The binder covers a largely helical surface of a creatininase family protein from Chloroflexota, together with nearby loops and a little strand. It is a nanobody (VHH), with three binding loops called CDR1, CDR2 and CDR3. Every structure and outcome here is a computed prediction, and none comes from an experiment.

Target sequence: MARLLEELGWPDVQEYLDRDDRLILVVGSTEQHGRHMAFGSDVWQPWEVARRLSDRTGVLLAPAVSYGMSLHHLGFPGSLSLRPDTLTSVLIDLLESAYGHGFRHVLLLNGHGGNAASIQVALVEVLNELHGLDVRVGHWWREPEVEDVFAQGLPGVASGHADPSETSVVLAIRPDAVHLERADHSPDAPRGLFLTRQVFLEHYPHGVIGGDPRRASAELGEAALAAAVAAYERVLAAMRPDL

Starting binder: QVQLVESGGGLVQAGGSLRLSCAASGNIFAGSLVGWYRQTPGSQRELVATILAGSPGRAGNTNYVDSVKGRFTISGDNAKNTVYLQMSSLKPEDTAVYYCNLNGWDPVTNELYDYWGQGTQVTVSS

Backbone model:
């Protein structure tokens, strides 16, 4: 069973820290995923990887940061964004808090590419200040083993946003949150566009980038999840090879 | 693919000012990190300043190395796809090749990327 921090009391965490100083932290976003898929997608994907990791390893899993940098999605109702520097500050505060309790190894699983710069700035600041802290970042969909699953299962399909690869993963986790009858094929658009909210709406009016989500399958999503879990289990083991 | 072109370098007396520009041939996406780095011969590139790309005019999106705080200002012009480094109170130790860096994410391809310009020389004479 996964060790979820939100289900524990503080004495349980004290006992955990006597034996292990690793923590899994998830960051995602709250942004539109086309007409066919729920707003929670960027949280649920890395969360399911993290939950399986915690179940297999006993490493403590913190509550997810469910808001990220989603400024270019604000033209679609329901999208909620942090400023990039606000996200950086949230991550600094969480890592500092964890360090203060004795956590020394953090696996930060990211579900959204728009968060990457904020994460990088946060790490530069905390790792220069907090001696002995080890933070490993996983942009989970960019793991080579995950990319291989989709290269094999969706040959010739462009990736992007709410595309067949993301849709496959959410089908494996939360099939009731995917409504393929509402799916839209991604339109062609000029390369190199700066995606302000207005430019995004102009070129991608249904919110999908990259191919046709109807090509998704839960089987591919499960294969991608399993590949990610295997890869990050090795990262967790490498943090504490004595355990 | 984004190309970055730095300009505005040159020779300047100590105490003087220069404004460097970094023009991108493609888009700088919100959530990207644009940085100025500098390098002297025989040394590693050193961070000078960064700006997180976001809504225009938002405070708190810049960072500086201690040696340039109060003297250098990084800013952006999203309409021109350009980032600037205003350098004031220049010292001989600021002499270096200055590089622009774009560390970002392409929301169309969902790829993470790291682009560098060719550099512009700044020389501060005593």
């Amino acid at each position: 069973m996964a060790r979820l921090l939100e289900e524990l009391g503080w004495p349980d965490v004290q006992e955990y820290l006597d034996r292990d100083d690793r923590l899994i932290l998830v960051v995602g976003s709250t942004e539109q995923h086309g007409r066919h898929m729920a707003f929670g997608s960027d949280v649920w994907q890395p969360w399911e990887v993290a939950r399986r990791l915690s179940d297999r390893t006993g490493v403590l899993l913190a509550p997810a940061v469910s808001y990220g940098m989603s400024l270019h999605h604000l033209g679609f109702p329901g999208s909620l964004s942090l400023r990039p520097d606000t996200l950086t500050s949230v991550l600094i505060d969480l890592l500092e808090s964890a360090y203060g309790h004795g956590f020394r190894h953090v696996l930060l699983l990211n579900g959204h590419g728009g968060n990457a710069a904020s994460i990088q700035v946060a790490l530069v600041e905390v790792l220069n200040e907090l001696h002995g802290l080890d933070v490993r970042v996983g942009h989970w969909w960019r793991e080579p083993e995950v990319e291989d699953v989709f290269a094999q299962g969706l040959p010739g399909v462009a990736s992007g946003h709410a595309d067949p690869s993301e849709t496959s993963v959410v089908l494996a986790i939360r099939p009731d949150a995917v409504h393929l009858e509402r799916a839209d094929h991604s339109p062609d658009a000029p390369r190199g566009l700066f995606l302000t909210r207005q430019v995004f709406l102009e070129h991608y009016p249904h919110g999908v980038i990259g191919g046709d989500p109807r090509r998704a399958s839960a089987e591919l999503g499960e294969a991608a999840l399993a590949a990610a879990v295997a890869a990050y289990e090795r990262v967790l083991a490498a943090m504490r090879p004595d355990l | 693919q984004v190309q970055l072109v730095e300009s505005g370098g040159g020779l300047v007396q100590a105490g003087g000012s220069l404004r460097l520009s970094c023009a991108a041939s493609g888009n700088i996406f919100a959530g990207s990190l644009v940085g100025w780095y500098r390098q002297t011969p025989g040394s590693q590139r050193e961070l000078v300043a960064t700006i997180l790309a976001g809504s225009p005019g938002r405070a708190g999106n810049t960072n500086y190395v201690d040696s340039v705080k109060g003297r250098f200002t990084i800013s952006g012009d999203n309409a021109k796809n350009t980032v600037y480094l205003q350098m004031s109170s220049l010292k001989p130790e600021d002499t270096a090749v200055y590089y622009c860096n774009l560390n970002g994410w392409d929301p169309v391809t969902n790829e993470l990327y790291d682009y560098w310009g060719q550099g512009t020389q700044v020389t501060v004479s005593s």

Residues are numbered sequentially along each chain, not by an antibody scheme. Every swap is in the binder, and each mutant is built on and compared with the template, the best design so far.

## Mutant 1: L52R

I need a binder at least as good as the template. Does L52R clear that bar?

Result: No, it is predicted to fall far short. In CDR2, L52 rests against the target's P84, A117 and V121. With arginine, no reliable binding pose emerges, probably because this nonpolar patch cannot accommodate a long, charged side chain.

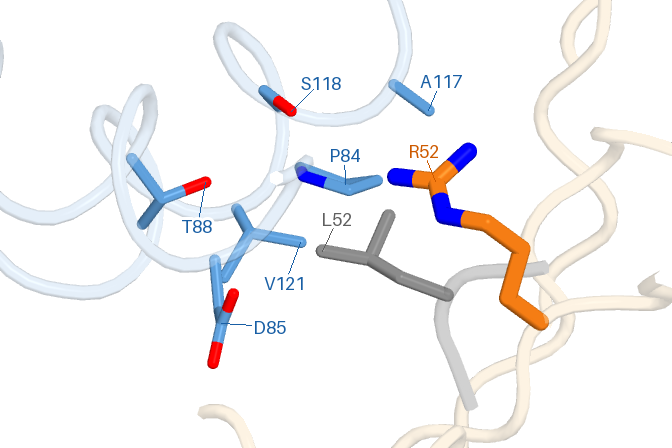
L52R near target P84, A117 and V121, with the old side chain gray, the new one orange and target residues blue. Only one of the repeated predictions is pictured each time, with dashes for its possible hydrogen bonds; the text counts only contacts that most of the models share.

## Mutant 2: L52I

How would you characterise the binding outcome of L52I?

Result: Predicted binding is essentially unchanged. Isoleucine keeps leucine's contacts with target P84, A117 and V121, suggesting that nonpolar character matters more here than branching. Elsewhere, binder F29, P56 and V108 pick up target L193, T196 and A189, respectively, without evident benefit. The template keeps L52.

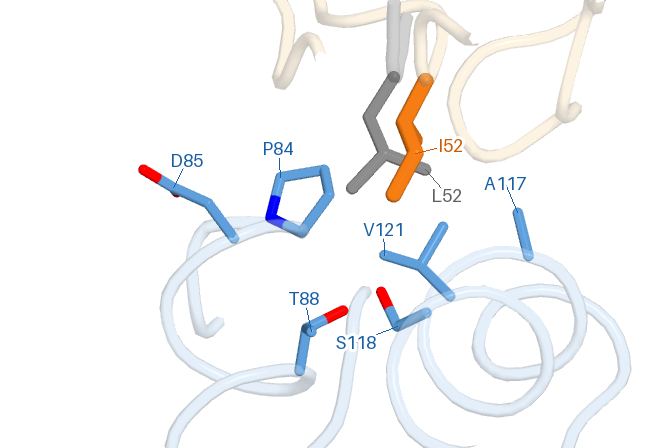
L52I beside target P84, A117 and V121.

## Mutant 3: A30I

True or false: A30I and the template bind about equally?

Result: True, as modelled. A30 in CDR1 only grazes the target's M69, L71 and F194. Isoleucine settles against F194, but this added nonpolar contact seems too modest to matter, and the swap is not kept.

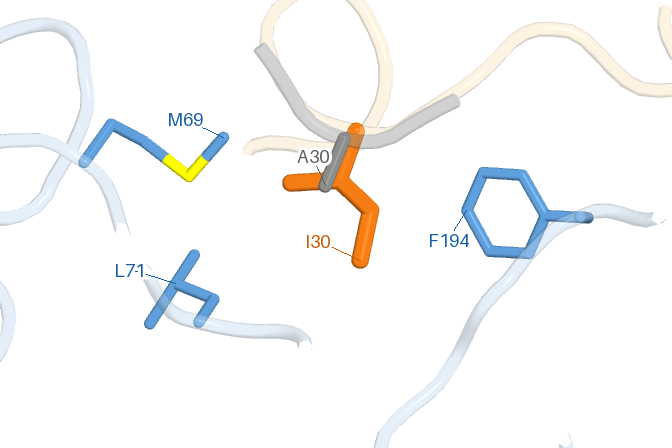
A30I with target M69, L71 and F194.

## Mutant 4: G31N/S55L

Suppose G31N/S55L were introduced. What would happen to binding?

Result: Little change is expected. G31 in CDR1 brushes target M69, P84, G114 and A117, while S55 in CDR2 brushes L71. Neither replacement makes a lasting contact, so little appears to be lost or gained. The template stays.

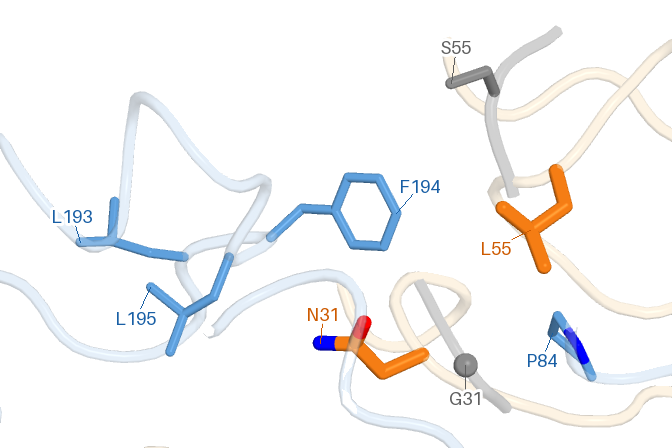
G31N/S55L near target P84, L193, F194 and L195, with the old binder laid onto the new pose.

## Mutant 5: L33I/E111Q

Is L33I/E111Q predicted to strengthen or weaken binding?

Result: It is predicted to weaken it. In CDR1, L33 lies against target Q120 and V121; isoleucine keeps V121 but trades Q120 for A117. In CDR3, E111 is only loosely in touch with target R142, and glutamine forms a hydrogen bond to it while giving up the complementary charge. Either the altered packing or the lost charge could be responsible. Both swaps are dropped.

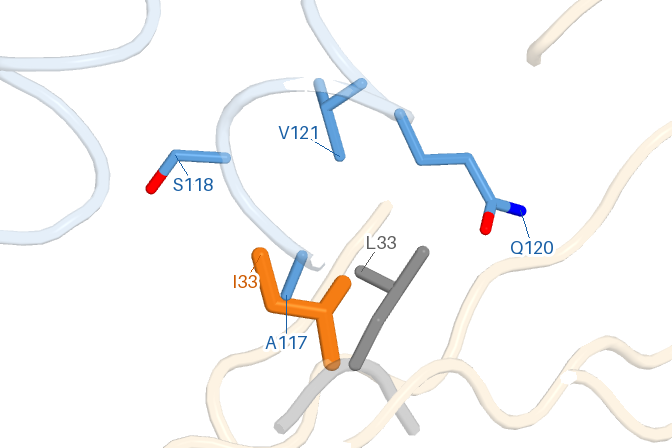
L33I beside target A117, Q120 and V121.

## Mutant 6: W105N/E111A

Is W105N/E111A worth synthesizing if I want tighter binding?

Result: No, predicted binding is far worse. W105 in CDR3 lies against target H72, H112, G113 and G114, where the glycines let a broad ring approach the backbone. The mutant loses that ring and the negative charge near target R142, and has no credible pose. This pair alone cannot separate the two losses.

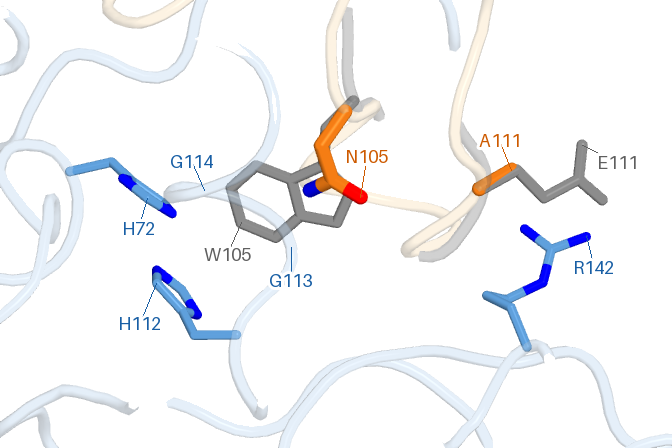
W105N/E111A with target H72, H112, G113, G114 and R142.

## Mutant 7: T109A

Does T109A at least equal the template?

Result: Yes, it is predicted to match it, though it is not adopted. T109 in CDR3 skims target S159 and G160, and alanine skims S159 and R191. Binder N103 loses its hydrogen bond to target Q120, and binder N110 its backbone bond to W141, so neither bond looks essential.

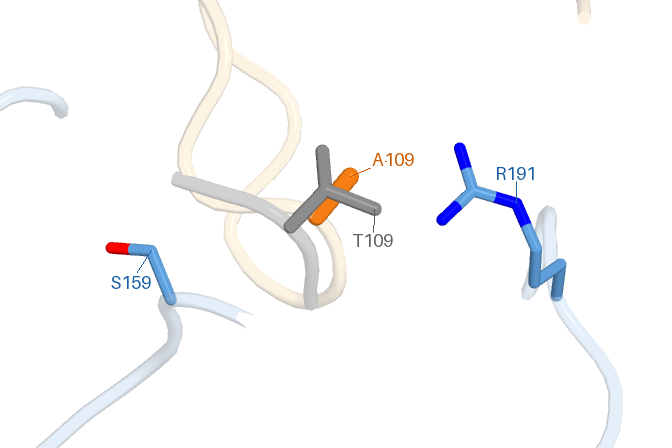
T109A near target S159 and R191.

## Mutant 8: N27T/A30G/S32F

What is the binding outcome of N27T/A30G/S32F?

Result: Binding is impaired in the prediction. Within CDR1, N27 packs against target F194, whereas threonine only grazes it and G192. G30 keeps just a faint touch on F194, and position 32 moves from brushing A117 to packing on F194. The new aromatic contact may not repay looser packing and a more flexible loop, but no swap is isolated. None is kept.

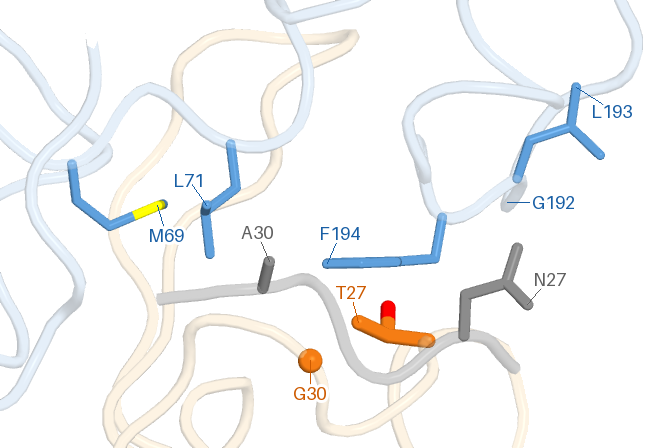
N27T/A30G with target M69, L71, G192 and F194.

## Mutant 9: A30Y

True or false: A30Y and the template bind about equally?

Result: False; the mutant is predicted to bind better. Where alanine hardly reaches the target, tyrosine packs against M69, L71, H72, F194 and T196. Binder F29 also gains target H72 and L195, although binder N103 loses its hydrogen bond to Q120. The large ring probably spans a surface that isoleucine cannot. A30Y joins the template.

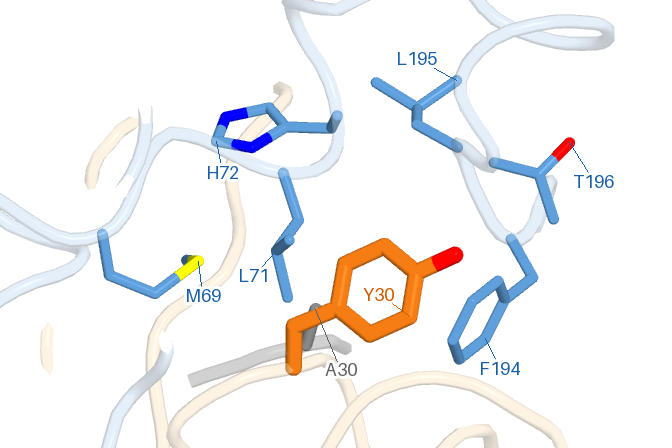
A30Y among target M69, L71, H72, F194 and T196.

## Mutant 10: S55P

What would happen to binding if S55P were introduced?

Result: Probably very little, by the prediction. Proline turns serine's glancing contact with target L71 into real packing, while binder Y30 loses target H72. The two effects may cancel, and the template keeps serine.

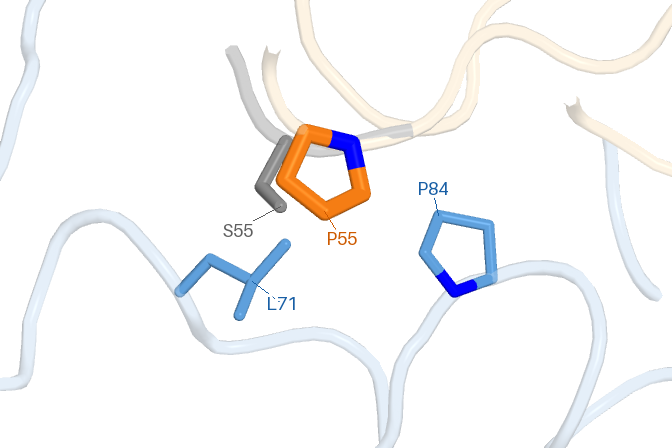
S55P near target L71 and P84.

## Mutant 11: W105N

Is W105N predicted to strengthen or weaken binding?

Result: It is predicted to weaken it greatly. No dependable pose remains, this time with binder E111 intact, so losing tryptophan is enough by itself. Small, polar asparagine presumably cannot cover target H72, H112, G113 and G114 as the flat ring does. W105 stays.

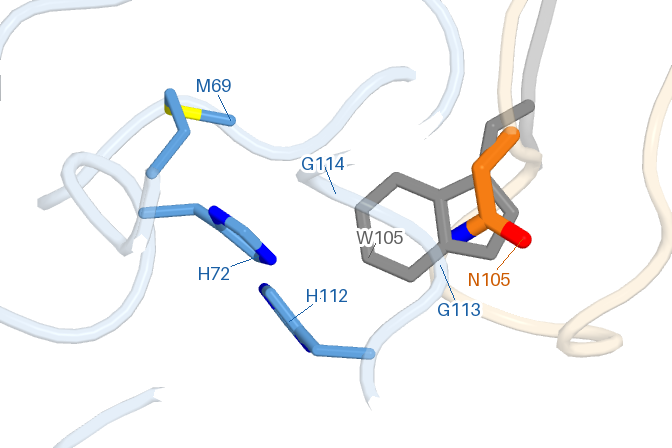
W105N with target H72, H112, G113 and G114.

## Mutant 12: Y30P/N103S/L112R

Is Y30P/N103S/L112R worth making for tighter binding?

Result: No, it is expected to bind far worse, and no convincing pose is found. Proline removes the tyrosine's broad contact around target L71 and F194. In CDR3, serine shortens N103, which only brushes target A117 and Q120. Arginine replaces the leucine resting on target H139 and may be repelled by R142. Blame cannot be assigned, and all are discarded.

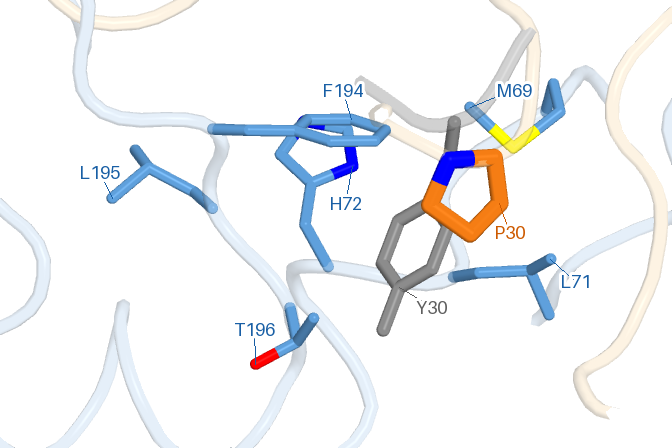
Y30P among target M69, L71, H72, F194 and T196.

## Mutant 13: S32T/S55P/L112F

Does S32T/S55P/L112F clear the bar set by the template?

Result: Yes, and it is predicted to surpass it. L112 rests only on target H139, while phenylalanine also reaches G113, A116, W141 and R142. P55 packs against target L71, and T32 gives up serine's faint touch on A117. Binder N103 regains its hydrogen bond to Q120, and binder N110 loses its packing on W141.

Since S55P alone changes little, the wider aromatic contact is a plausible explanation, but L112F is not tested separately. All three swaps enter the template.

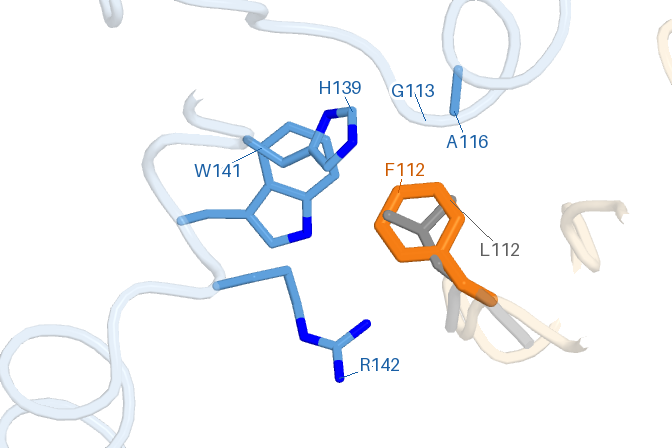
L112F with target G113, A116, H139, W141 and R142.

## Mutant 14: W105S/T109H

How would you describe the binding outcome of W105S/T109H?

Result: Predicted binding is severely impaired, with no trustworthy pose. Serine removes the ring lying on target H72 and H112 to G114, and histidine adds bulk where T109 just skims S159. Given W105N, the missing tryptophan is the likely cause, though histidine may contribute. The template is unchanged.

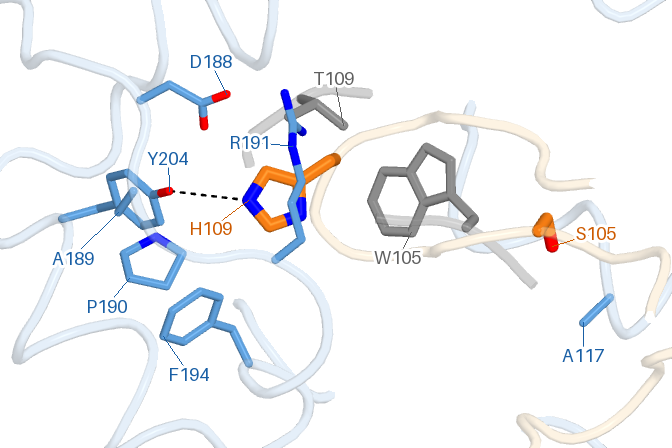
W105S/T109H with target A117, D188 to R191, F194 and Y204.

## Mutant 15: F29D/G54T

True or false: F29D/G54T and the template bind about equally?

Result: False; modelled binding improves. In CDR1, aspartate keeps F29's contact with target F194 but loses H72 and L195. In CDR2, G54 has no stable contact, whereas threonine packs against target P84 and D85. The backbones of binder P55 and P56 gain hydrogen bonds to target R83, and binder L52 gains packing on V121.

Meanwhile, binder Y30 loses target M69 and F194, and binder N27 loses a hydrogen bond to the G192 backbone. A better-seated CDR2 may outweigh these CDR1 losses, but neither swap can be credited alone. Both are kept.

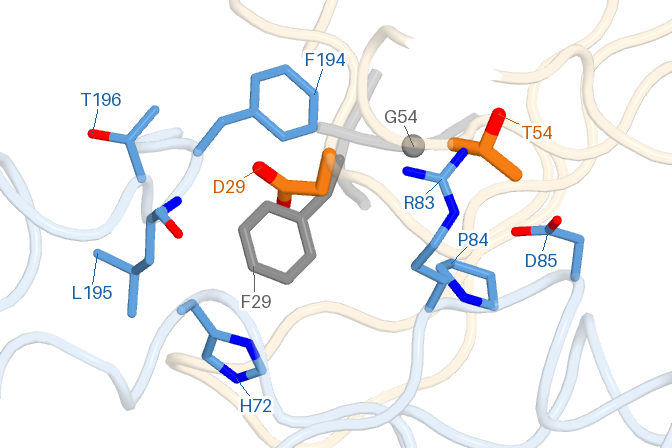
F29D/G54T with target H72, R83, P84, D85, F194 and L195.

## What this target wants

The best design carries F29D/A30Y/S32T/G54T/S55P/L112F. It is predicted to bind far better than the starting nanobody, with a confidently modelled interface.

Final binder: QVQLVESGGGLVQAGGSLRLSCAASGNIDYGTLVGWYRQTPGSQRELVATILATPPGRAGNTNYVDSVKGRFTISGDNAKNTVYLQMSSLKPEDTAVYYCNLNGWDPVTNEFYDYWGQGTQVTVSS

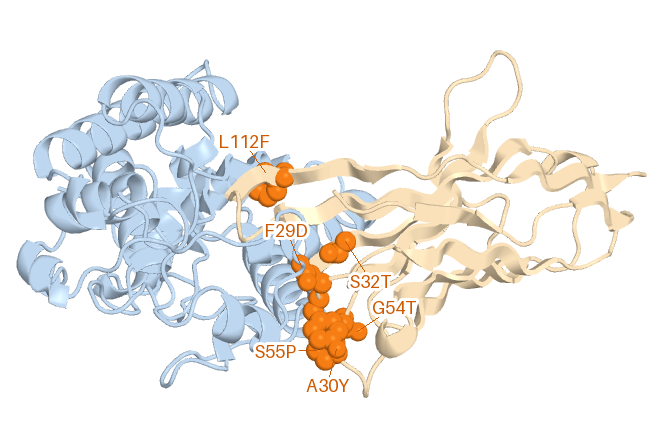
The final complex, with the target pale blue, the binder pale orange and side chains that differ from the start as orange spheres.

In CDR3, the predictions favor tryptophan at 105, lying on target H72, H112, G113 and G114. Phenylalanine at 112 appears to suit the patch around target H139 and W141. A negative charge at 111 is worth preserving, since it forms a salt bridge with target R142 in the final model.

In CDR2, they favor leucine or isoleucine at 52, against target P84, A117 and V121. The final model also sets T54 against target P84 and D85 and P55 against L71. The backbones of P55, P56 and R58 hydrogen-bond to target R83, and binder R58 forms a salt bridge with target D85.

In CDR1, they favor tyrosine at 30, the only swap shown to help by itself, although it ends up packing only on target L71. Binder N27 and D29 cover target F194, and L33 rests on Q120.

The predictions argue most strongly against arginine at 52 and small polar residues at 105. Proline at 30 and arginine at 112 are suspect, but are tested only in combination. Peripheral positions such as 31, 55 and 109 tolerate some change, and a new contact or hydrogen bond does not by itself ensure better predicted binding.